Designing a minibinder against an SRPBCC family protein

A lone tryptophan sits among the many arginines of this site on an SRPBCC family protein from Actinomycetes. The binder is a helical protein of 73 residues.

Target sequence: MATARHLTRAGRPCPAGSRRTPGGRGGGLCDAEPVSDTSVRSHEESIVVLAPAQAVYDVVSDVPRTGEWSPVCRSCRWDDEATAGQVGAWFTGRNEWADRVWETRSQVAVADRGREFAWVVGGTLVRWGFRLAPADRGTSLTESWEFLPAGIARFRERHGDRADEHILDRTRQALDGIPKTLAAIKRIVEGGGRGDRQPGP

Starting binder: GMSNDEIQEIFEKIEDELNDNEEDIKEVLEKVLKKFGKDSPDNPIYKFAMKSLLDEKKSVFDVLFAVKEILKQ

Structures and outcomes here are computed rather than measured, with each change in binding reflecting how a structure prediction model judges that variant's interface. Every mutation is made in the binder, on the best design so far, called the parent.

1. Q: Ile25, in helix 2, lies against target Val101, Trp102 and Glu103 and shares a backbone hydrogen bond with Val101. What does Ile25→Pro do?

A: The design ranks worse, and the parent stays. Pro25 touches only target Glu103, while binder Glu22 and Asp24 lose hydrogen bonds to target Arg100 and Val101. Proline has no backbone NH, and in this parent it seems to unsettle the preceding loop too.

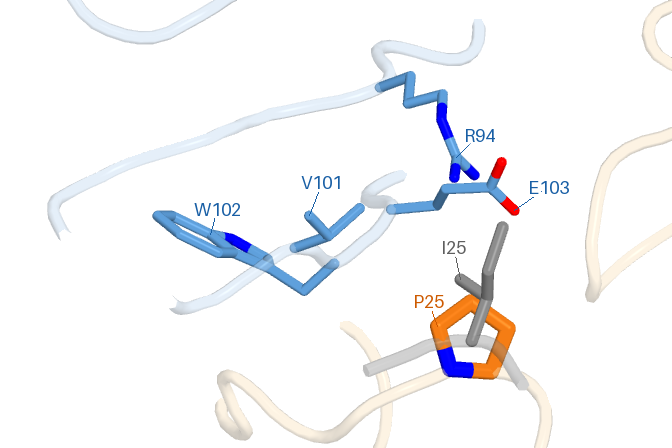
Ile25→Pro, with the old side chain gray, the new one orange, and target Arg94, Val101, Trp102 and Glu103 blue. Each close-up shows one of several predicted models, with close polar atoms joined by dashes; the discussion ignores those that don't recur across predictions.

2. Q: Loop residue Asp24 hydrogen-bonds to target Val101, Glu56 in helix 3 has no lasting contact, and Val60 in helix 4 holds target Glu103 by packing and a backbone hydrogen bond. How do Asp24→Phe, Glu56→Tyr and Val60→Lys fare together?

A: They bring a large predicted loss and are dropped. The binder cannot be placed reliably, so contacts cannot show which mutation matters.

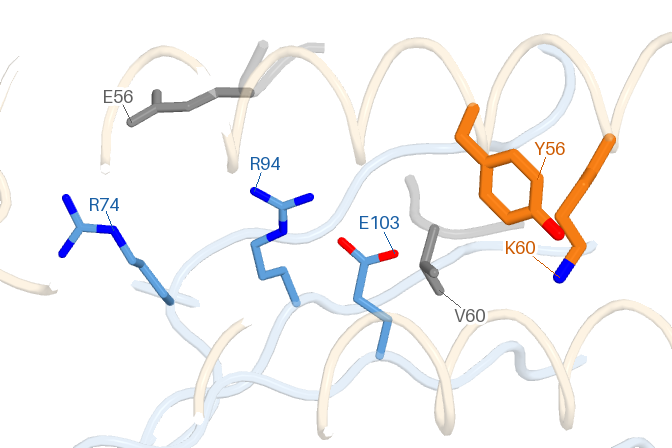
Val60→Lys and Glu56→Tyr overlaid on the parent's pose, with target Arg74, Arg94 and Glu103.

3. Q: In helix 1, Asp20 touches target Arg154 and pairs with Arg158, which binder Asn21 also meets. Loop residue Glu22 forms salt bridges with target Arg100 and Arg170 and touches Trp102. What follows from Asp20→Leu, Asn21→Ser and Glu22→Gly?

A: This design is predicted to bind more tightly and becomes the parent. Leu20 nestles among target Leu125, Phe147 and Phe155. The backbones of Leu20 and Ser21 bond to target Arg170, and Gly22 keeps a backbone bond to target Arg100. Burying leucine plausibly outweighs the lost salt bridges, though the mutations are not separated here.

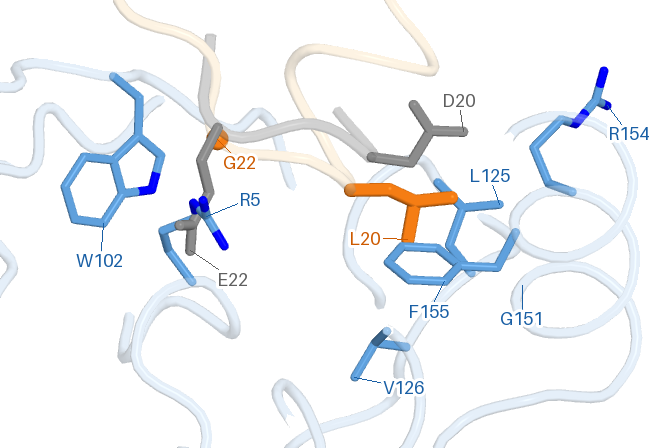
Asp20→Leu and Glu22→Gly, with target Trp102, Leu125, Arg154 and Phe155.

4. Q: Ile25 still lies along target Val101, Trp102 and Glu103. What about its isomer, through Ile25→Leu?

A: It ranks far worse and is set aside. No dependable complex emerges to explain why, although moving the side-chain branch may spoil the fit against the strand.

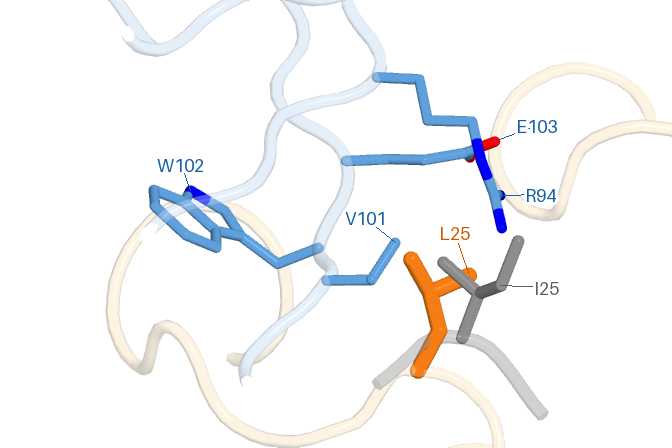
Ile25→Leu, with target Val101, Trp102 and Glu103.

5. Q: Leu20 contacts target Leu125, Phe147 and Phe155, loop residue Lys58 grazes target Arg94, and Asp62 in helix 4 pairs with target Arg77. What do Leu20→Ile, Lys58→Arg and Asp62→Met do?

A: They are predicted to impair binding, so the parent stands. Ile20 touches target Arg154 and Phe155 but misses Leu125 and Phe147. Arg58 makes a backbone bond to target Arg94, and Met62 finds no steady partner. Shallower packing or the missing salt bridge could be responsible.

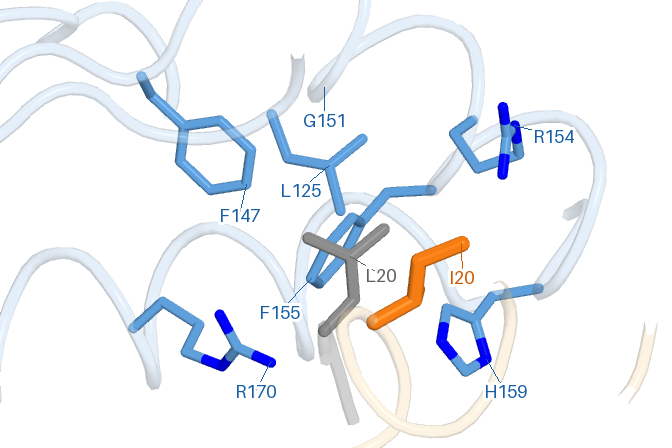
Leu20→Ile, with target Leu125, Phe147, Arg154 and Phe155.

6. Q: Ser21, at the end of helix 1, bonds through its backbone to target Arg170. How does Ser21→Ile compare?

A: It is predicted to bind far more weakly and is not kept. Ile21 reaches target Phe155, Arg158 and His159, and its backbone bonds to Arg100, but binder Asp24 and Ile25 let go of target Val101. The added bulk may lever the loop off the strand.

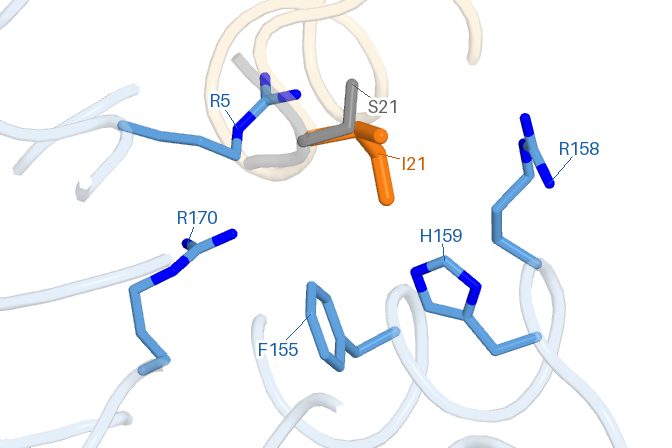
Ser21→Ile, with target Phe155, Arg158, His159 and Arg170.

7. Q: Ser21, Gly22 and Val60 make backbone bonds to target Arg170, Arg100 and Glu103, respectively. What comes of Ser21→Trp, Gly22→Thr and Val60→Lys?

A: A large predicted loss leaves the parent in place. Crowding at the end of helix 1 is one possible cause and lysine at 60 another, but the binder's position is too uncertain to tell.

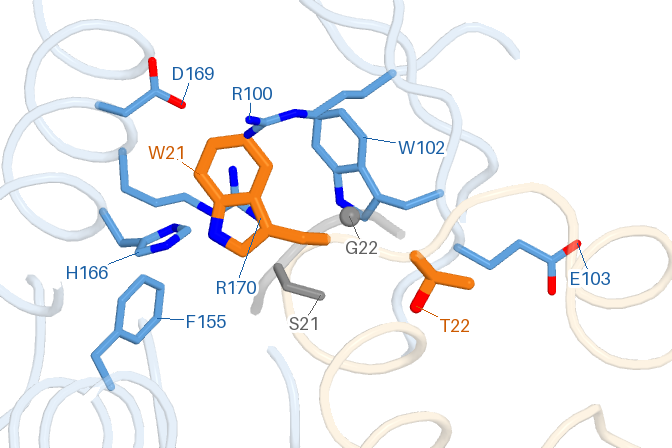
Ser21→Trp and Gly22→Thr, with target Arg100, Trp102, Phe155 and Arg170.

8. Q: Leu20 rests against target Leu125, Phe147 and Phe155. What is the effect of Leu20→Gln?

A: It is expected to hurt greatly and is discarded. There is no reliable binding geometry, but a polar amide is probably costly to bury among these nonpolar side chains.

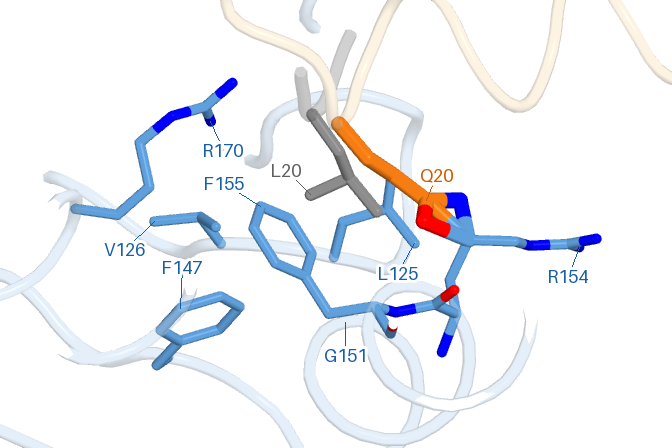
Leu20→Gln, with target Leu125, Val126, Phe147 and Phe155.

9. Q: Asp24 touches target Arg100 and hydrogen-bonds to the backbone of target Val101. What happens with Asp24→Glu?

A: The design ranks far worse, so aspartate stays. The model settles on no clear arrangement. Since the charge is unchanged, side-chain length or the loop's preferred shape probably matters.

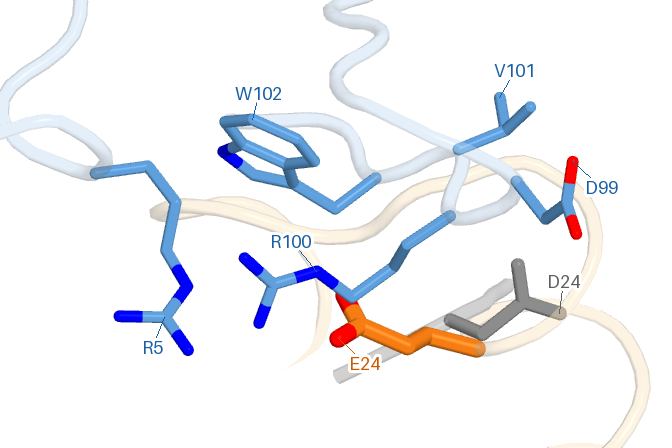
Asp24→Glu overlaid on the parent's pose, with target Arg100, Val101 and Trp102.

10. Q: Ser21 bonds to target Arg170, and loop residue Glu23 brushes target Val101 and Trp102. Phe61, in helix 4, lies across target Thr92, Glu103, Thr104 and Arg105. Where do Ser21→Gln, Glu23→Val and Phe61→Tyr lead?

A: Predicted binding is much weaker, and none is kept. Without a trustworthy structure, the contacts cannot apportion the blame.

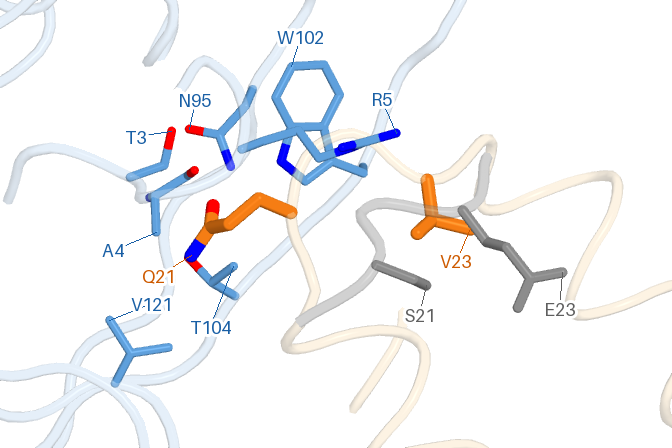
Ser21→Gln and Glu23→Val overlaid on the parent's pose, with target Trp102, Thr104 and Val121.

11. Q: Ile25 retains its backbone bond to target Val101 and its packing from Val101 to Glu103. What does Ile25→Pro do in a parent carrying Leu20, Ser21 and Gly22?

A: This time it is a predicted gain and is carried forward. Pro25 rests on target Trp102 and binder Asp16 gains contact with target Leu125, although Asp24 and residue 25 both lose their bonds to target Val101. The altered residues just upstream probably let the loop accommodate the rigid ring, which would explain the contrast with design 1.

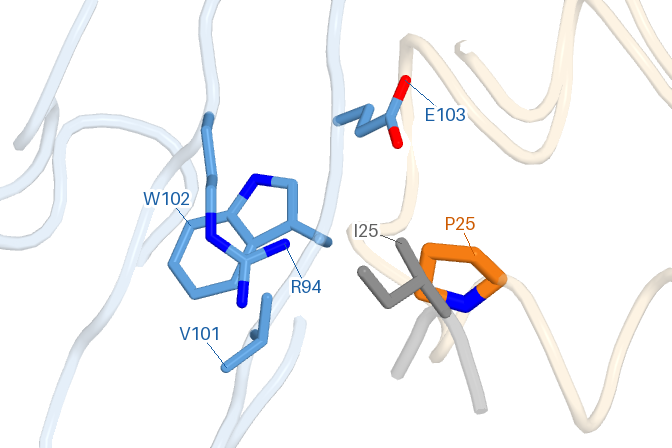
Ile25→Pro, with target Val101, Trp102 and Glu103.

12. Q: Glu17, in helix 1, leans on target Arg158. How does Glu17→Asp fare?

A: It is predicted to improve binding, giving a new parent. Asp17 keeps that contact and forms salt bridges with target Arg154 and Arg158, while binder Asp16 gives up its bridge to Arg154. The shorter side chain appears to put its charge within reach of both arginines.

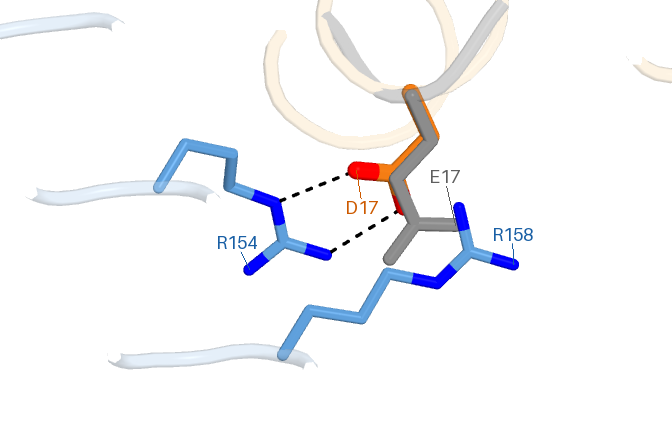
Glu17→Asp, with target Arg154 and Arg158.

13. Q: Leu20 now touches target Leu125, Phe147, Gly151, Arg154 and Phe155. Lys58 skims target Glu103, which Val60 holds. What do Leu20→Asn, Lys58→Arg and Val60→Arg bring?

A: They rank far worse and are dropped, with no credible docked structure. A polar residue at 20 is a likely cause, given design 8, but the other mutations may contribute.

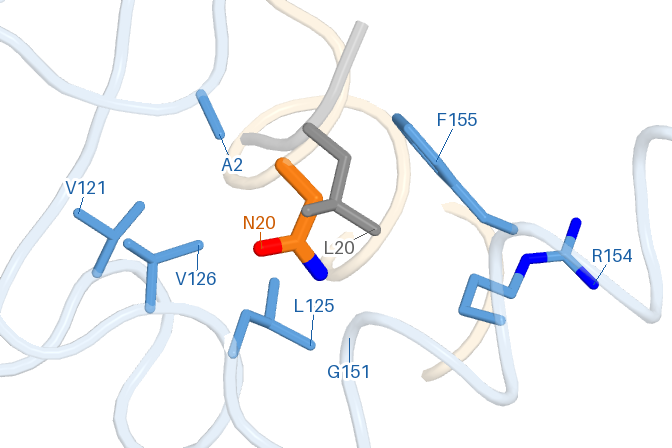
Leu20→Asn overlaid on the parent's pose, with target Leu125, Gly151, Arg154 and Phe155.

14. Q: Gly22 bonds through its backbone to target Arg100. What if Gly22→Glu restores the starting residue?

A: Predicted binding is about the same, and the parent keeps glycine. Glu22 pairs with target Arg100, touches Trp102 and bonds to Gln173, while binder Ser59 and Asp62 lose their links to target Arg105. These changes may cancel, and the result hints that glycine is not the main source of the gain in design 3.

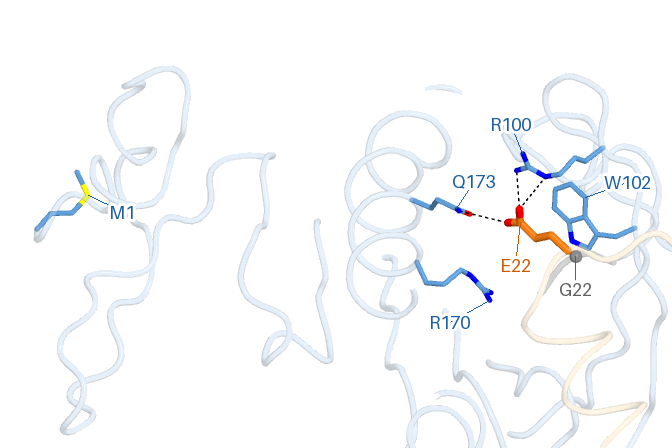
Gly22→Glu, with target Arg100, Trp102 and Gln173.

15. Q: Lys58 lightly contacts target Glu103, Phe61 covers target Glu103, Thr104 and Arg105, and Asp62 pairs with that arginine. What results from Lys58→Arg, Phe61→Leu and Asp62→Ser?

A: The combination is expected to hurt badly and is rejected. Losing both the aromatic face and the acid may loosen helix 4 from the strand, but the modelled complex is too uncertain to confirm this.

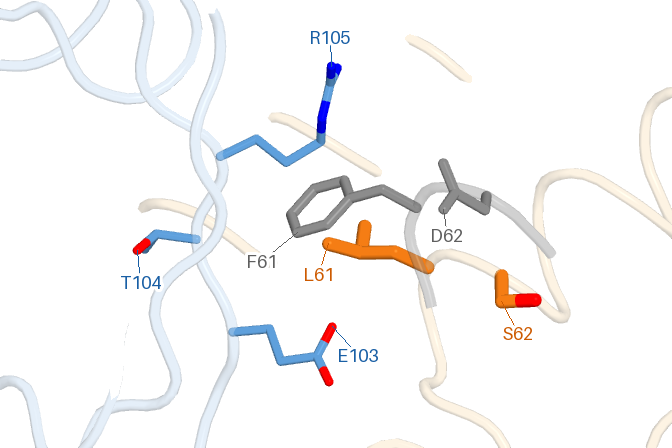
Phe61→Leu and Asp62→Ser, with target Glu103, Thr104 and Arg105.

The best overall is design 12, which carries Glu17→Asp, Asp20→Leu, Asn21→Ser, Glu22→Gly and Ile25→Pro. It ranks far better than the start, and its interface is predicted with confidence.

Final binder: GMSNDEIQEIFEKIEDDLNLSGEDPKEVLEKVLKKFGKDSPDNPIYKFAMKSLLDEKKSVFDVLFAVKEILKQ

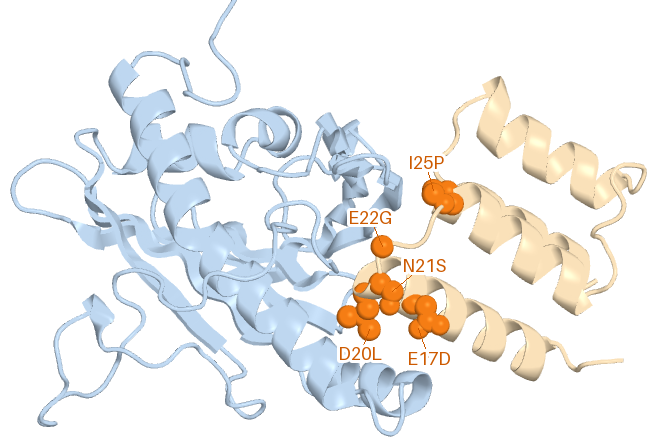
The final complex, with the target pale blue, the binder pale orange and the mutated side chains as orange spheres.

What does this target want from a binder? The predictions favor leucine at 20, seated against target Leu125, Phe147 and Phe155, and a short acid at 17 for target Arg154 and Arg158. They favor a small serine at 21 and aspartate at 24, while 22 accepts glycine or glutamate. Proline at 25 suits target Trp102, but only after the changes at 20 to 22. In helix 4, Val60, Phe61 and Asp62 supply packing and a negative charge along target Glu103 to Arg105, though none is tested alone.

The predictions disfavor a polar residue at 20, bulk at 21, glutamate at 24 and leucine at 25. Positive charge at 60 is also suspect, although it appears only alongside other mutations.